Reshaping a minibinder for an Acinetobacter baumannii epimerase/dehydratase

The starting design was a 94-residue helical minibinder, modelled against an NAD-dependent epimerase/dehydratase family protein from Acinetobacter baumannii.

Target sequence: MVNLNNAKKDNFSRKTILVTGAAGFIGSRLIVELLREGHQVIAALRNAATKKNKLLGFIATEGLVDPSISFVEYDLSRDFKLDSLLSDAQTKIHVIYHLAASFNWGISKAEAERTNIKSGLALIEWAATLKQLERFIWIGGDRVAAPPP

Starting binder: SEERRRYLMREFDDIMRELKEAMRRGIKLSEEEKTALLLQASGALINLALNPELASQEELKQIFRELKQVAEQVGASKDVMRAINTLGREFGLS

Backbone model:
């Protein structure tokens, strides 16, 4: 049996990737591409218990079987540390994609923007403490560039 | 790699230039616009700090000082300034 996967051992490419804003149009499609590349994805969602099945359904329509994805509740409180959202001490996040949340769900545009700012601030402060983090990618608005090379 | 360094430095420099140009021309940016730009620039700083082959500690200190100066000049909120100062503390840049 020839092991066709042995060529990339020094570049061991499987990463654990946190995606915020995962329920949106961009976030769901980014997640599919990350899963196709063989990565483990942690999808941070507001109201994750009610939203994860729709996202799993979309992933299944893209032909992915047994995707390596898990879900965490993303509380937007500024005083709430993300460590309590990621309860597994063995979880080592290598990459964060932070996607700006869309305006929806019965709050004003201004409230949504203030909430996004508070979550972005909390995320930046938390990310600075992560020892295994390799990349932090901010994707917001209509001008955000594709992920870096 | 040098490609990653150039990408990250260009992203940071473009944001600093955008903020400085807005101030020079008297363009009034909303609090949300200022904060989003400063957070994106902070993300570039984080990426450089996480990869010591891309930038020296002295280069990181210079980048941090510019980030902080520009944030102060555009009137960033105390919450934004706290986040920037946290980056400085966690990466030894202050």

Binder helix 2 lay along a largely hydrophobic patch formed by a target helix (Ile117, Gly120, Leu121, Ile124) and a strand (Phe136, Trp138). The binder's Thr35, Leu39 and Ile46 covered this patch, while its Asn47 and Asn51 hydrogen-bonded to the target backbone at Phe136 and Glu134. Binder helix 4 rested against the target around Glu125 and Ala128, and helix 1 reached target Arg135 and Pro148.

Every structure and binding outcome here came from prediction, with nothing measured. Each mutant was built on, and compared with, the best design so far, called the incumbent.

1. Q40W ranked lower than the starting design. Gln40, on binder helix 2, had only grazed target Trp138. Tryptophan offered far more surface to bury, but the mutant could not be placed reliably on the target, perhaps because the rigid ring was too bulky there. Gln40 stayed.

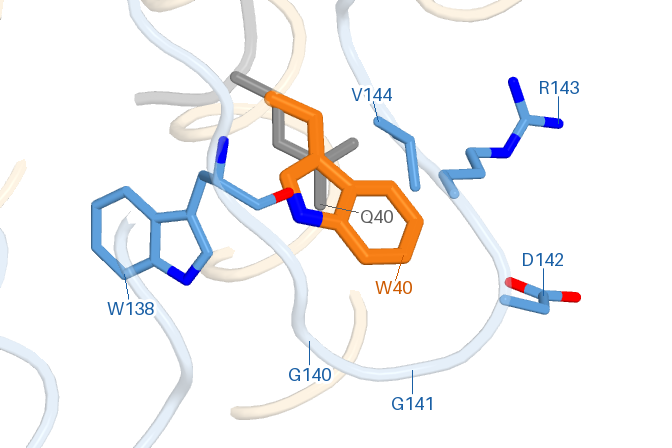
Q40W near target Trp138, Arg143 and Val144, with the old side chain in gray, the new one in orange and target residues in blue. The close-ups each come from a single predicted structure, whose polar contacts are dashed; the description keeps to bonds found in a majority of the models.

2. A83H was predicted to impair binding and was dropped. Ala83, on binder helix 4, had rested its methyl group against target Glu125. With histidine the binding mode became uncertain, which suggested too little room for a ring between the two helices.

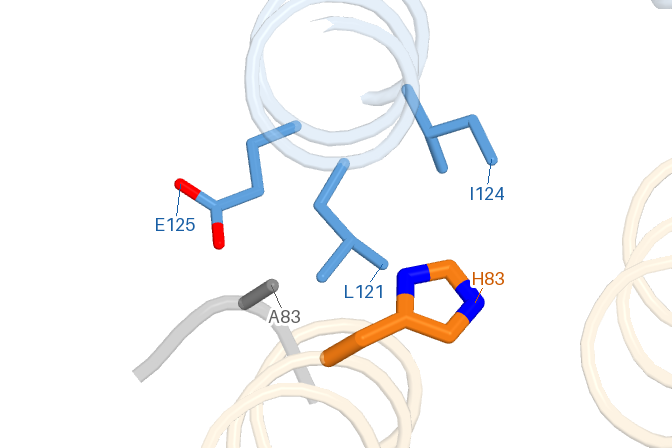
A83H beside target Leu121, Ile124 and Glu125.

3. A36M+I46L came out far ahead in the prediction and became the incumbent. Both sites lay on binder helix 2. Ala36 had made no consistent contact, whereas the longer, flexible Met36 reached target Ile117 and Trp138. Ile46 had touched target Ile124 and Phe136, and Leu46 kept only Phe136 in this model. Extra hydrophobic burial by methionine was a plausible source of the gain, but neither mutation was tried alone, so the credit belonged to the pair.

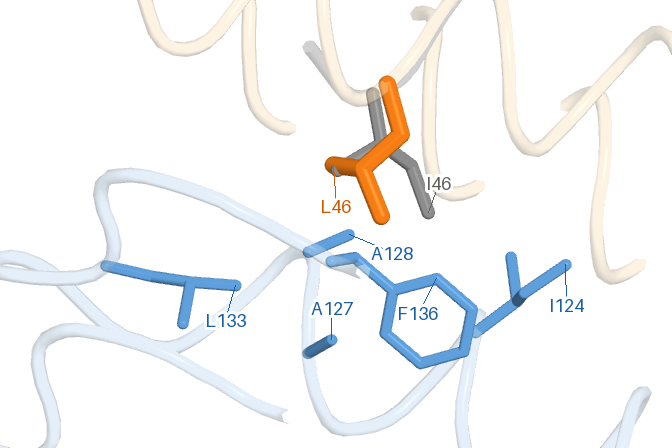
I46L among target Ile124, Ala128, Leu133 and Phe136.

4. With T35S, predicted affinity increased, and the mutation was carried forward. Serine lacks threonine's methyl group, yet this helix 2 residue still lay against target Ile117. Elsewhere, binder Thr86 gained a hydrogen bond to target Glu125, while binder Glu90 lost a salt bridge to target Lys131. That distant trade did not clearly explain the improvement.

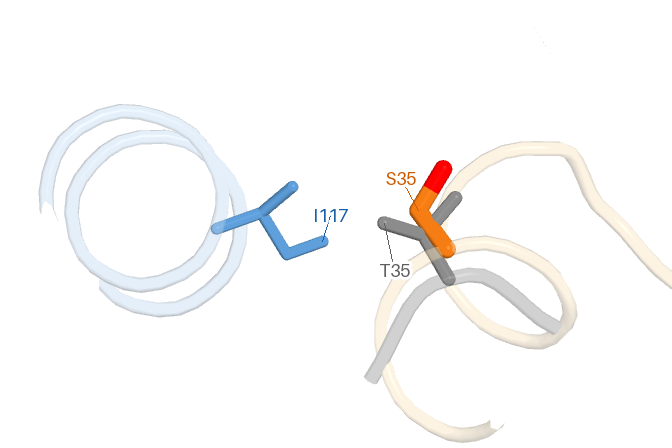
T35S next to target Ile117.

5. A83Y ranked far lower than the incumbent. Replacing the small helix 4 alanine against target Glu125 with tyrosine left no dependable model of the complex. As with histidine, crowding was the likely cause.

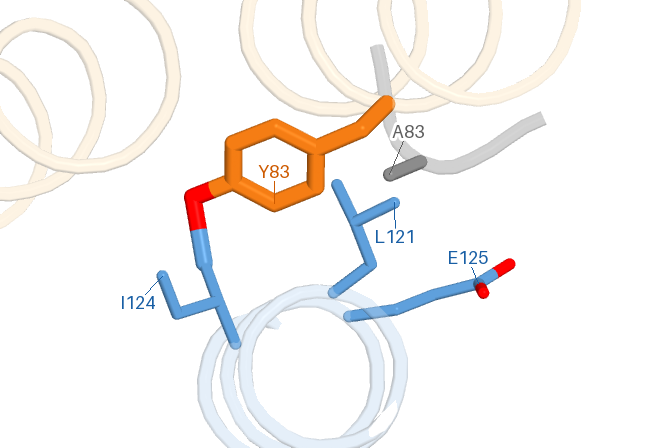
A83Y with target Leu121, Ile124 and Glu125.

6. E32D+S42R fell far behind in the prediction. On binder helix 2, Glu32 had leaned on target Ile117, and Ser42 had just brushed target Ile124. Aspartate kept the charge but shortened the reach, while arginine brought a long, charged side chain to the edge of the hydrophobic patch. Either could have hurt, and the mutant gave no trustworthy structure to help separate them.

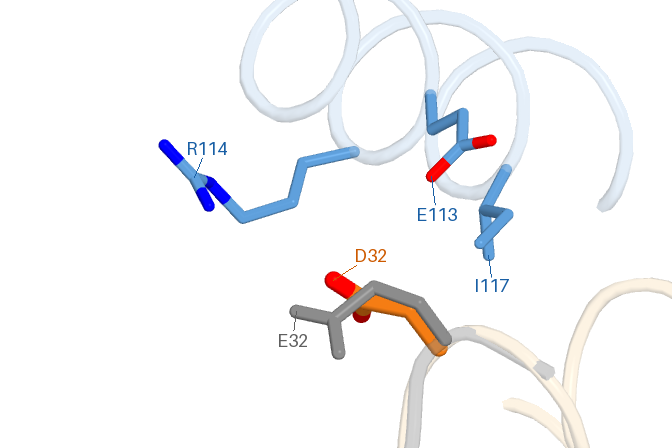
E32D, with the mutant overlaid on the earlier design's pose, near target Glu113, Arg114 and Ile117.

7. Predicted affinity decreased sharply with A83K. Where alanine had simply touched target Glu125, lysine formed a salt bridge with it and also reached target Leu121 and Ala122. Its neighbours on binder helix 4, however, lost their packing: Val80 against target Leu121, Arg82 against Glu125 and Leu87 against Ile124. The longer side chain seemed to make its own contacts at the expense of the helix around it.

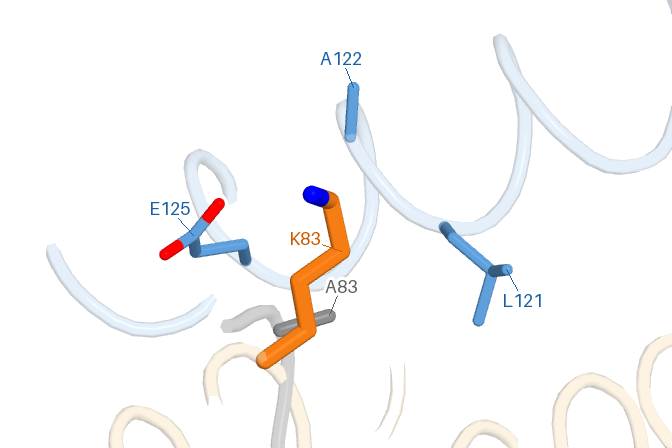
A83K alongside target Leu121, Ala122 and Glu125.

8. D79A+V80I ranked lower. On binder helix 4, Asp79 had made glancing contact with target Leu121 and Glu125, and alanine kept only the light touch on Leu121. Ile80 sat against Leu121 as valine had, while binder Arg82 stopped packing against target Glu125. Removing an acid near Glu125 and enlarging a hydrophobic residue thus won no new partner, though which mutation caused the loss was unclear.

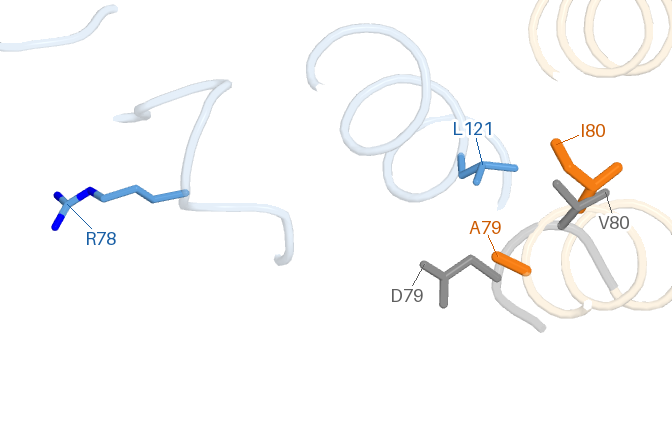
D79A+V80I near target Arg78 and Leu121.

9. L39K was predicted to impair binding severely. Leu39 sat at the heart of the helix 2 interface, against target Gly120, Leu121, Ile124 and Trp138. Lysine lost Ile124, and binder Met36 parted from target Trp138, among other losses. New contacts from binder Leu37 and Gln40 to target Arg143 did not make up the difference. Burying a charge in such a nonpolar site was probably the main cost.

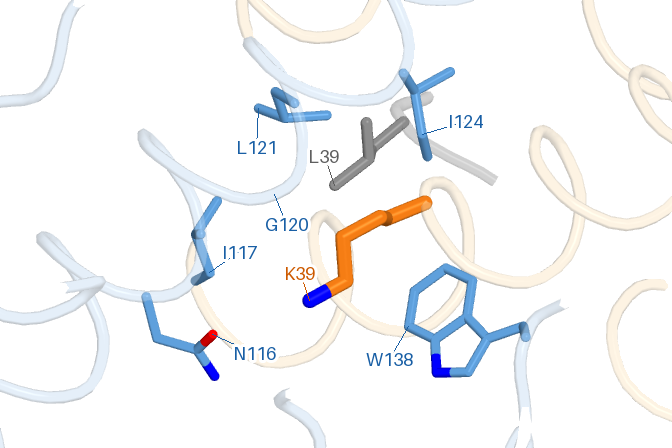
L39K among target Ile117, Gly120, Leu121, Ile124 and Trp138.

10. L46W+R82N came out far behind in the prediction. In the incumbent, Leu46 on helix 2 nestled among target Ile124, Ala128 and Phe136, and Arg82 on helix 4 formed a salt bridge with target Glu125. The mutant had no well-defined placement. Tryptophan may have overfilled the leucine's niche, and the short, neutral asparagine could not supply the ion pair, but the two effects were not separated.

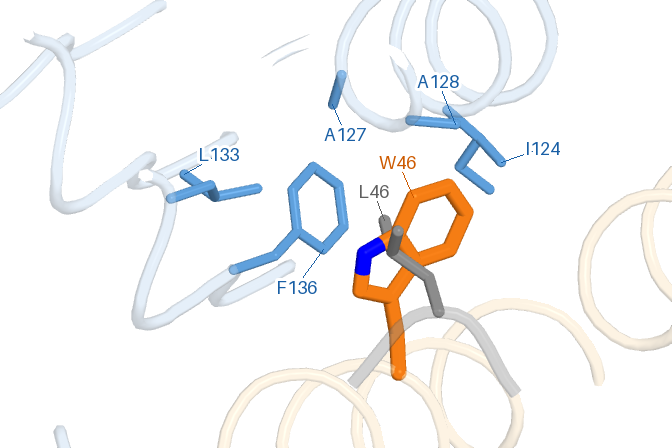
L46W beside target Ile124, Ala128, Leu133 and Phe136.

11. L39H caused a large decrease in predicted affinity. Leucine had bridged the target's helix and its Trp138, whereas histidine gave no convincing bound arrangement. Taken with the lysine result, this suggested that the centre of the patch tolerated polar side chains poorly, whether flexible or ring-shaped.

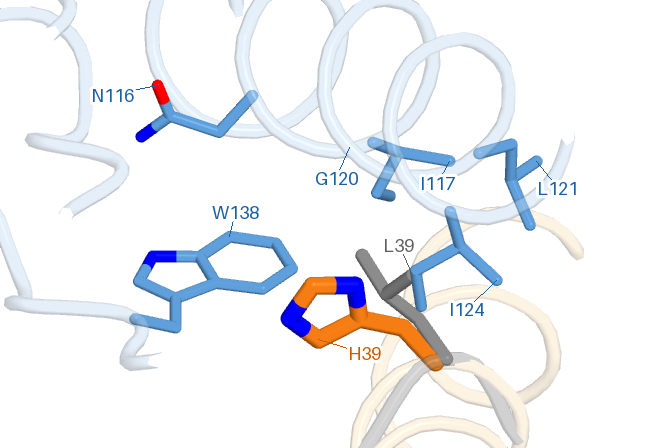
L39H, superimposed on the earlier design's pose, with target Gly120, Leu121, Ile124 and Trp138.

12. E32I+A83L ranked much lower. On binder helix 2, Ile32 kept the contact with target Ile117 and added Glu113. On helix 4, Leu83 extended beyond target Glu125 to Leu121 and Ile124, while binder Leu87 lost Ile124. Touching more of the target evidently did not ensure a better fit. The result matched the other enlargements of Ala83, although removing Glu32 might also have contributed.

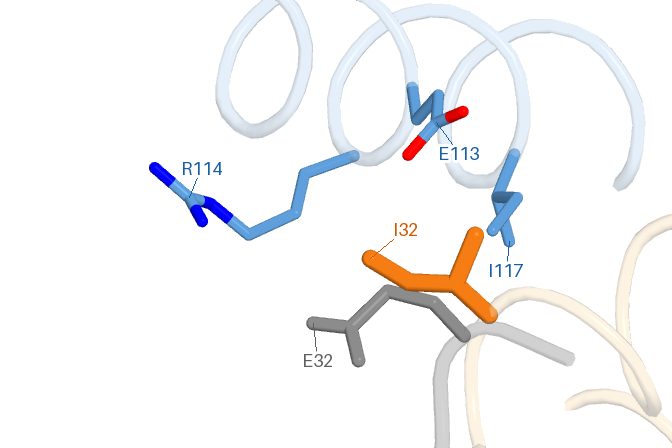
E32I near target Glu113, Arg114 and Ile117.

13. Predicted affinity decreased with V80A+F91V. Both mutations trimmed hydrophobic side chains on binder helix 4. Val80 had packed against target Leu121 and Phe91 against target Ala128, and their replacements hardly reached those partners. Gains elsewhere, including a salt bridge from binder Glu32 to target Arg114, apparently did not repay the lost packing.

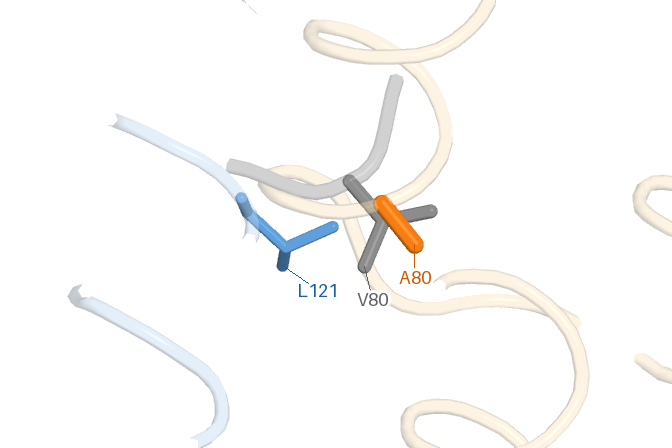
V80A next to target Leu121.

14. G43I was predicted to improve binding and gave a new incumbent. Gly43, between Leu39 and Leu46 on the binding face of helix 2, had scarcely met target Ile124. Isoleucine packed against Ile124, Phe136 and Trp138, probably filling a hydrophobic gap, and replacing glycine may also have steadied the helix. In addition, binder Tyr7 gained a hydrogen bond to the backbone of target Ala145 and binder Glu32 paired with target Arg114, although binder Leu87 lost its contact with Ile124.

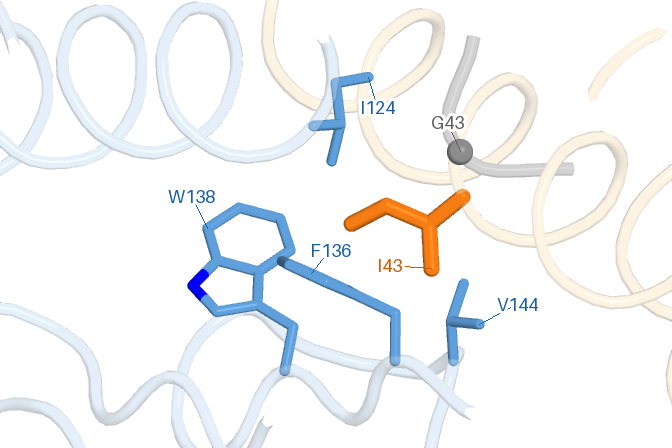
G43I among target Ile124, Phe136, Trp138 and Val144.

15. Q40N ranked about level with the incumbent, so glutamine was retained. By now binder Gln40 lay against target Trp138, Arg143 and Val144, with a hydrogen bond to Arg143. The shorter asparagine still touched Trp138 and Arg143 but lost Val144 and that bond. Binder Tyr7 moved its hydrogen bond from the backbone of target Ala145 to that of Val144 and left Pro148. This target loop appeared to accommodate either amide.

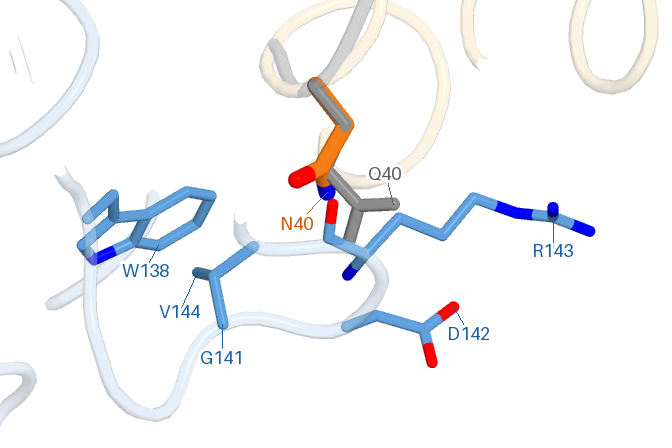
Q40N beside target Trp138, Arg143 and Val144.

16. I43M+L50W came out far behind in the prediction. On binder helix 2, Met43 touched the same target residues as isoleucine. Leu50 had rested on target Leu133, Glu134 and Arg135, and tryptophan exchanged Arg135 for Ala127 and Ala128. Meanwhile binder Tyr7 lost its hold on target Ala145 and Pro147. The large ring may have shifted the binder, or methionine may have fitted less snugly, but neither could be blamed alone.

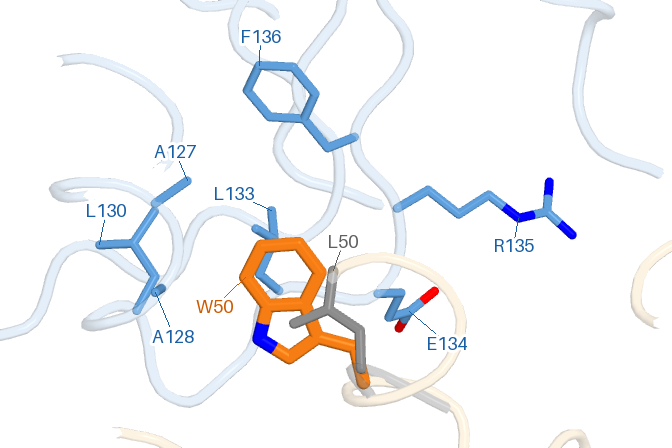
L50W with target Ala127, Ala128, Leu133, Glu134 and Arg135.

The best design overall carried T35S+A36M+G43I+I46L. It ranked far higher than the starting design, and its interface was predicted with confidence.

Final binder: SEERRRYLMREFDDIMRELKEAMRRGIKLSEEEKSMLLLQASIALLNLALNPELASQEELKQIFRELKQVAEQVGASKDVMRAINTLGREFGLS

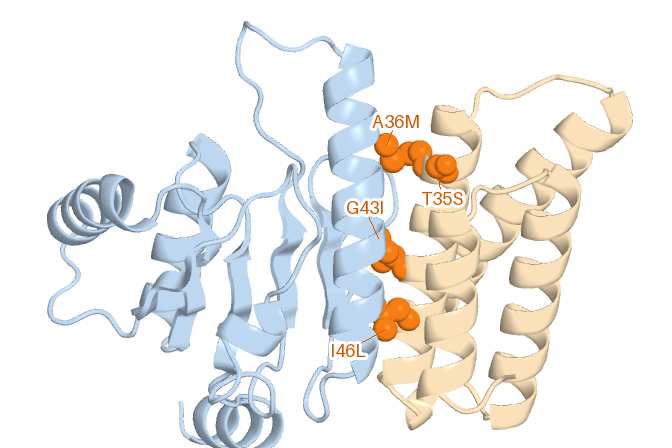
The whole final complex, with the target in pale blue, the binder in pale orange and side chains that differ from the start as orange spheres.

Against this target, the predictions favored a continuous hydrophobic stripe on binder helix 2. Met36, Leu39, Ile43 and Leu46 covered the patch around target Ile117, Leu121, Ile124, Phe136 and Trp138, with serine preferred to threonine at binder position 35. On helix 4, they favored a small Ala83, with Val80 and Phe91 left at full size. Polar binder residues lined the rim: Glu18, Glu32 and Arg82 paired with target Arg143, Arg114 and Glu125, respectively, while binder Tyr7, Asn47 and Asn51 hydrogen-bonded to the target backbone. Either amide served at binder position 40.

The predictions disfavored a charged or polar residue at binder position 39, tryptophan at 40 and every larger side chain tried at 83. Arginine at 42 and tryptophan at 46 or 50 also looked worth avoiding, though each was seen only alongside a second mutation.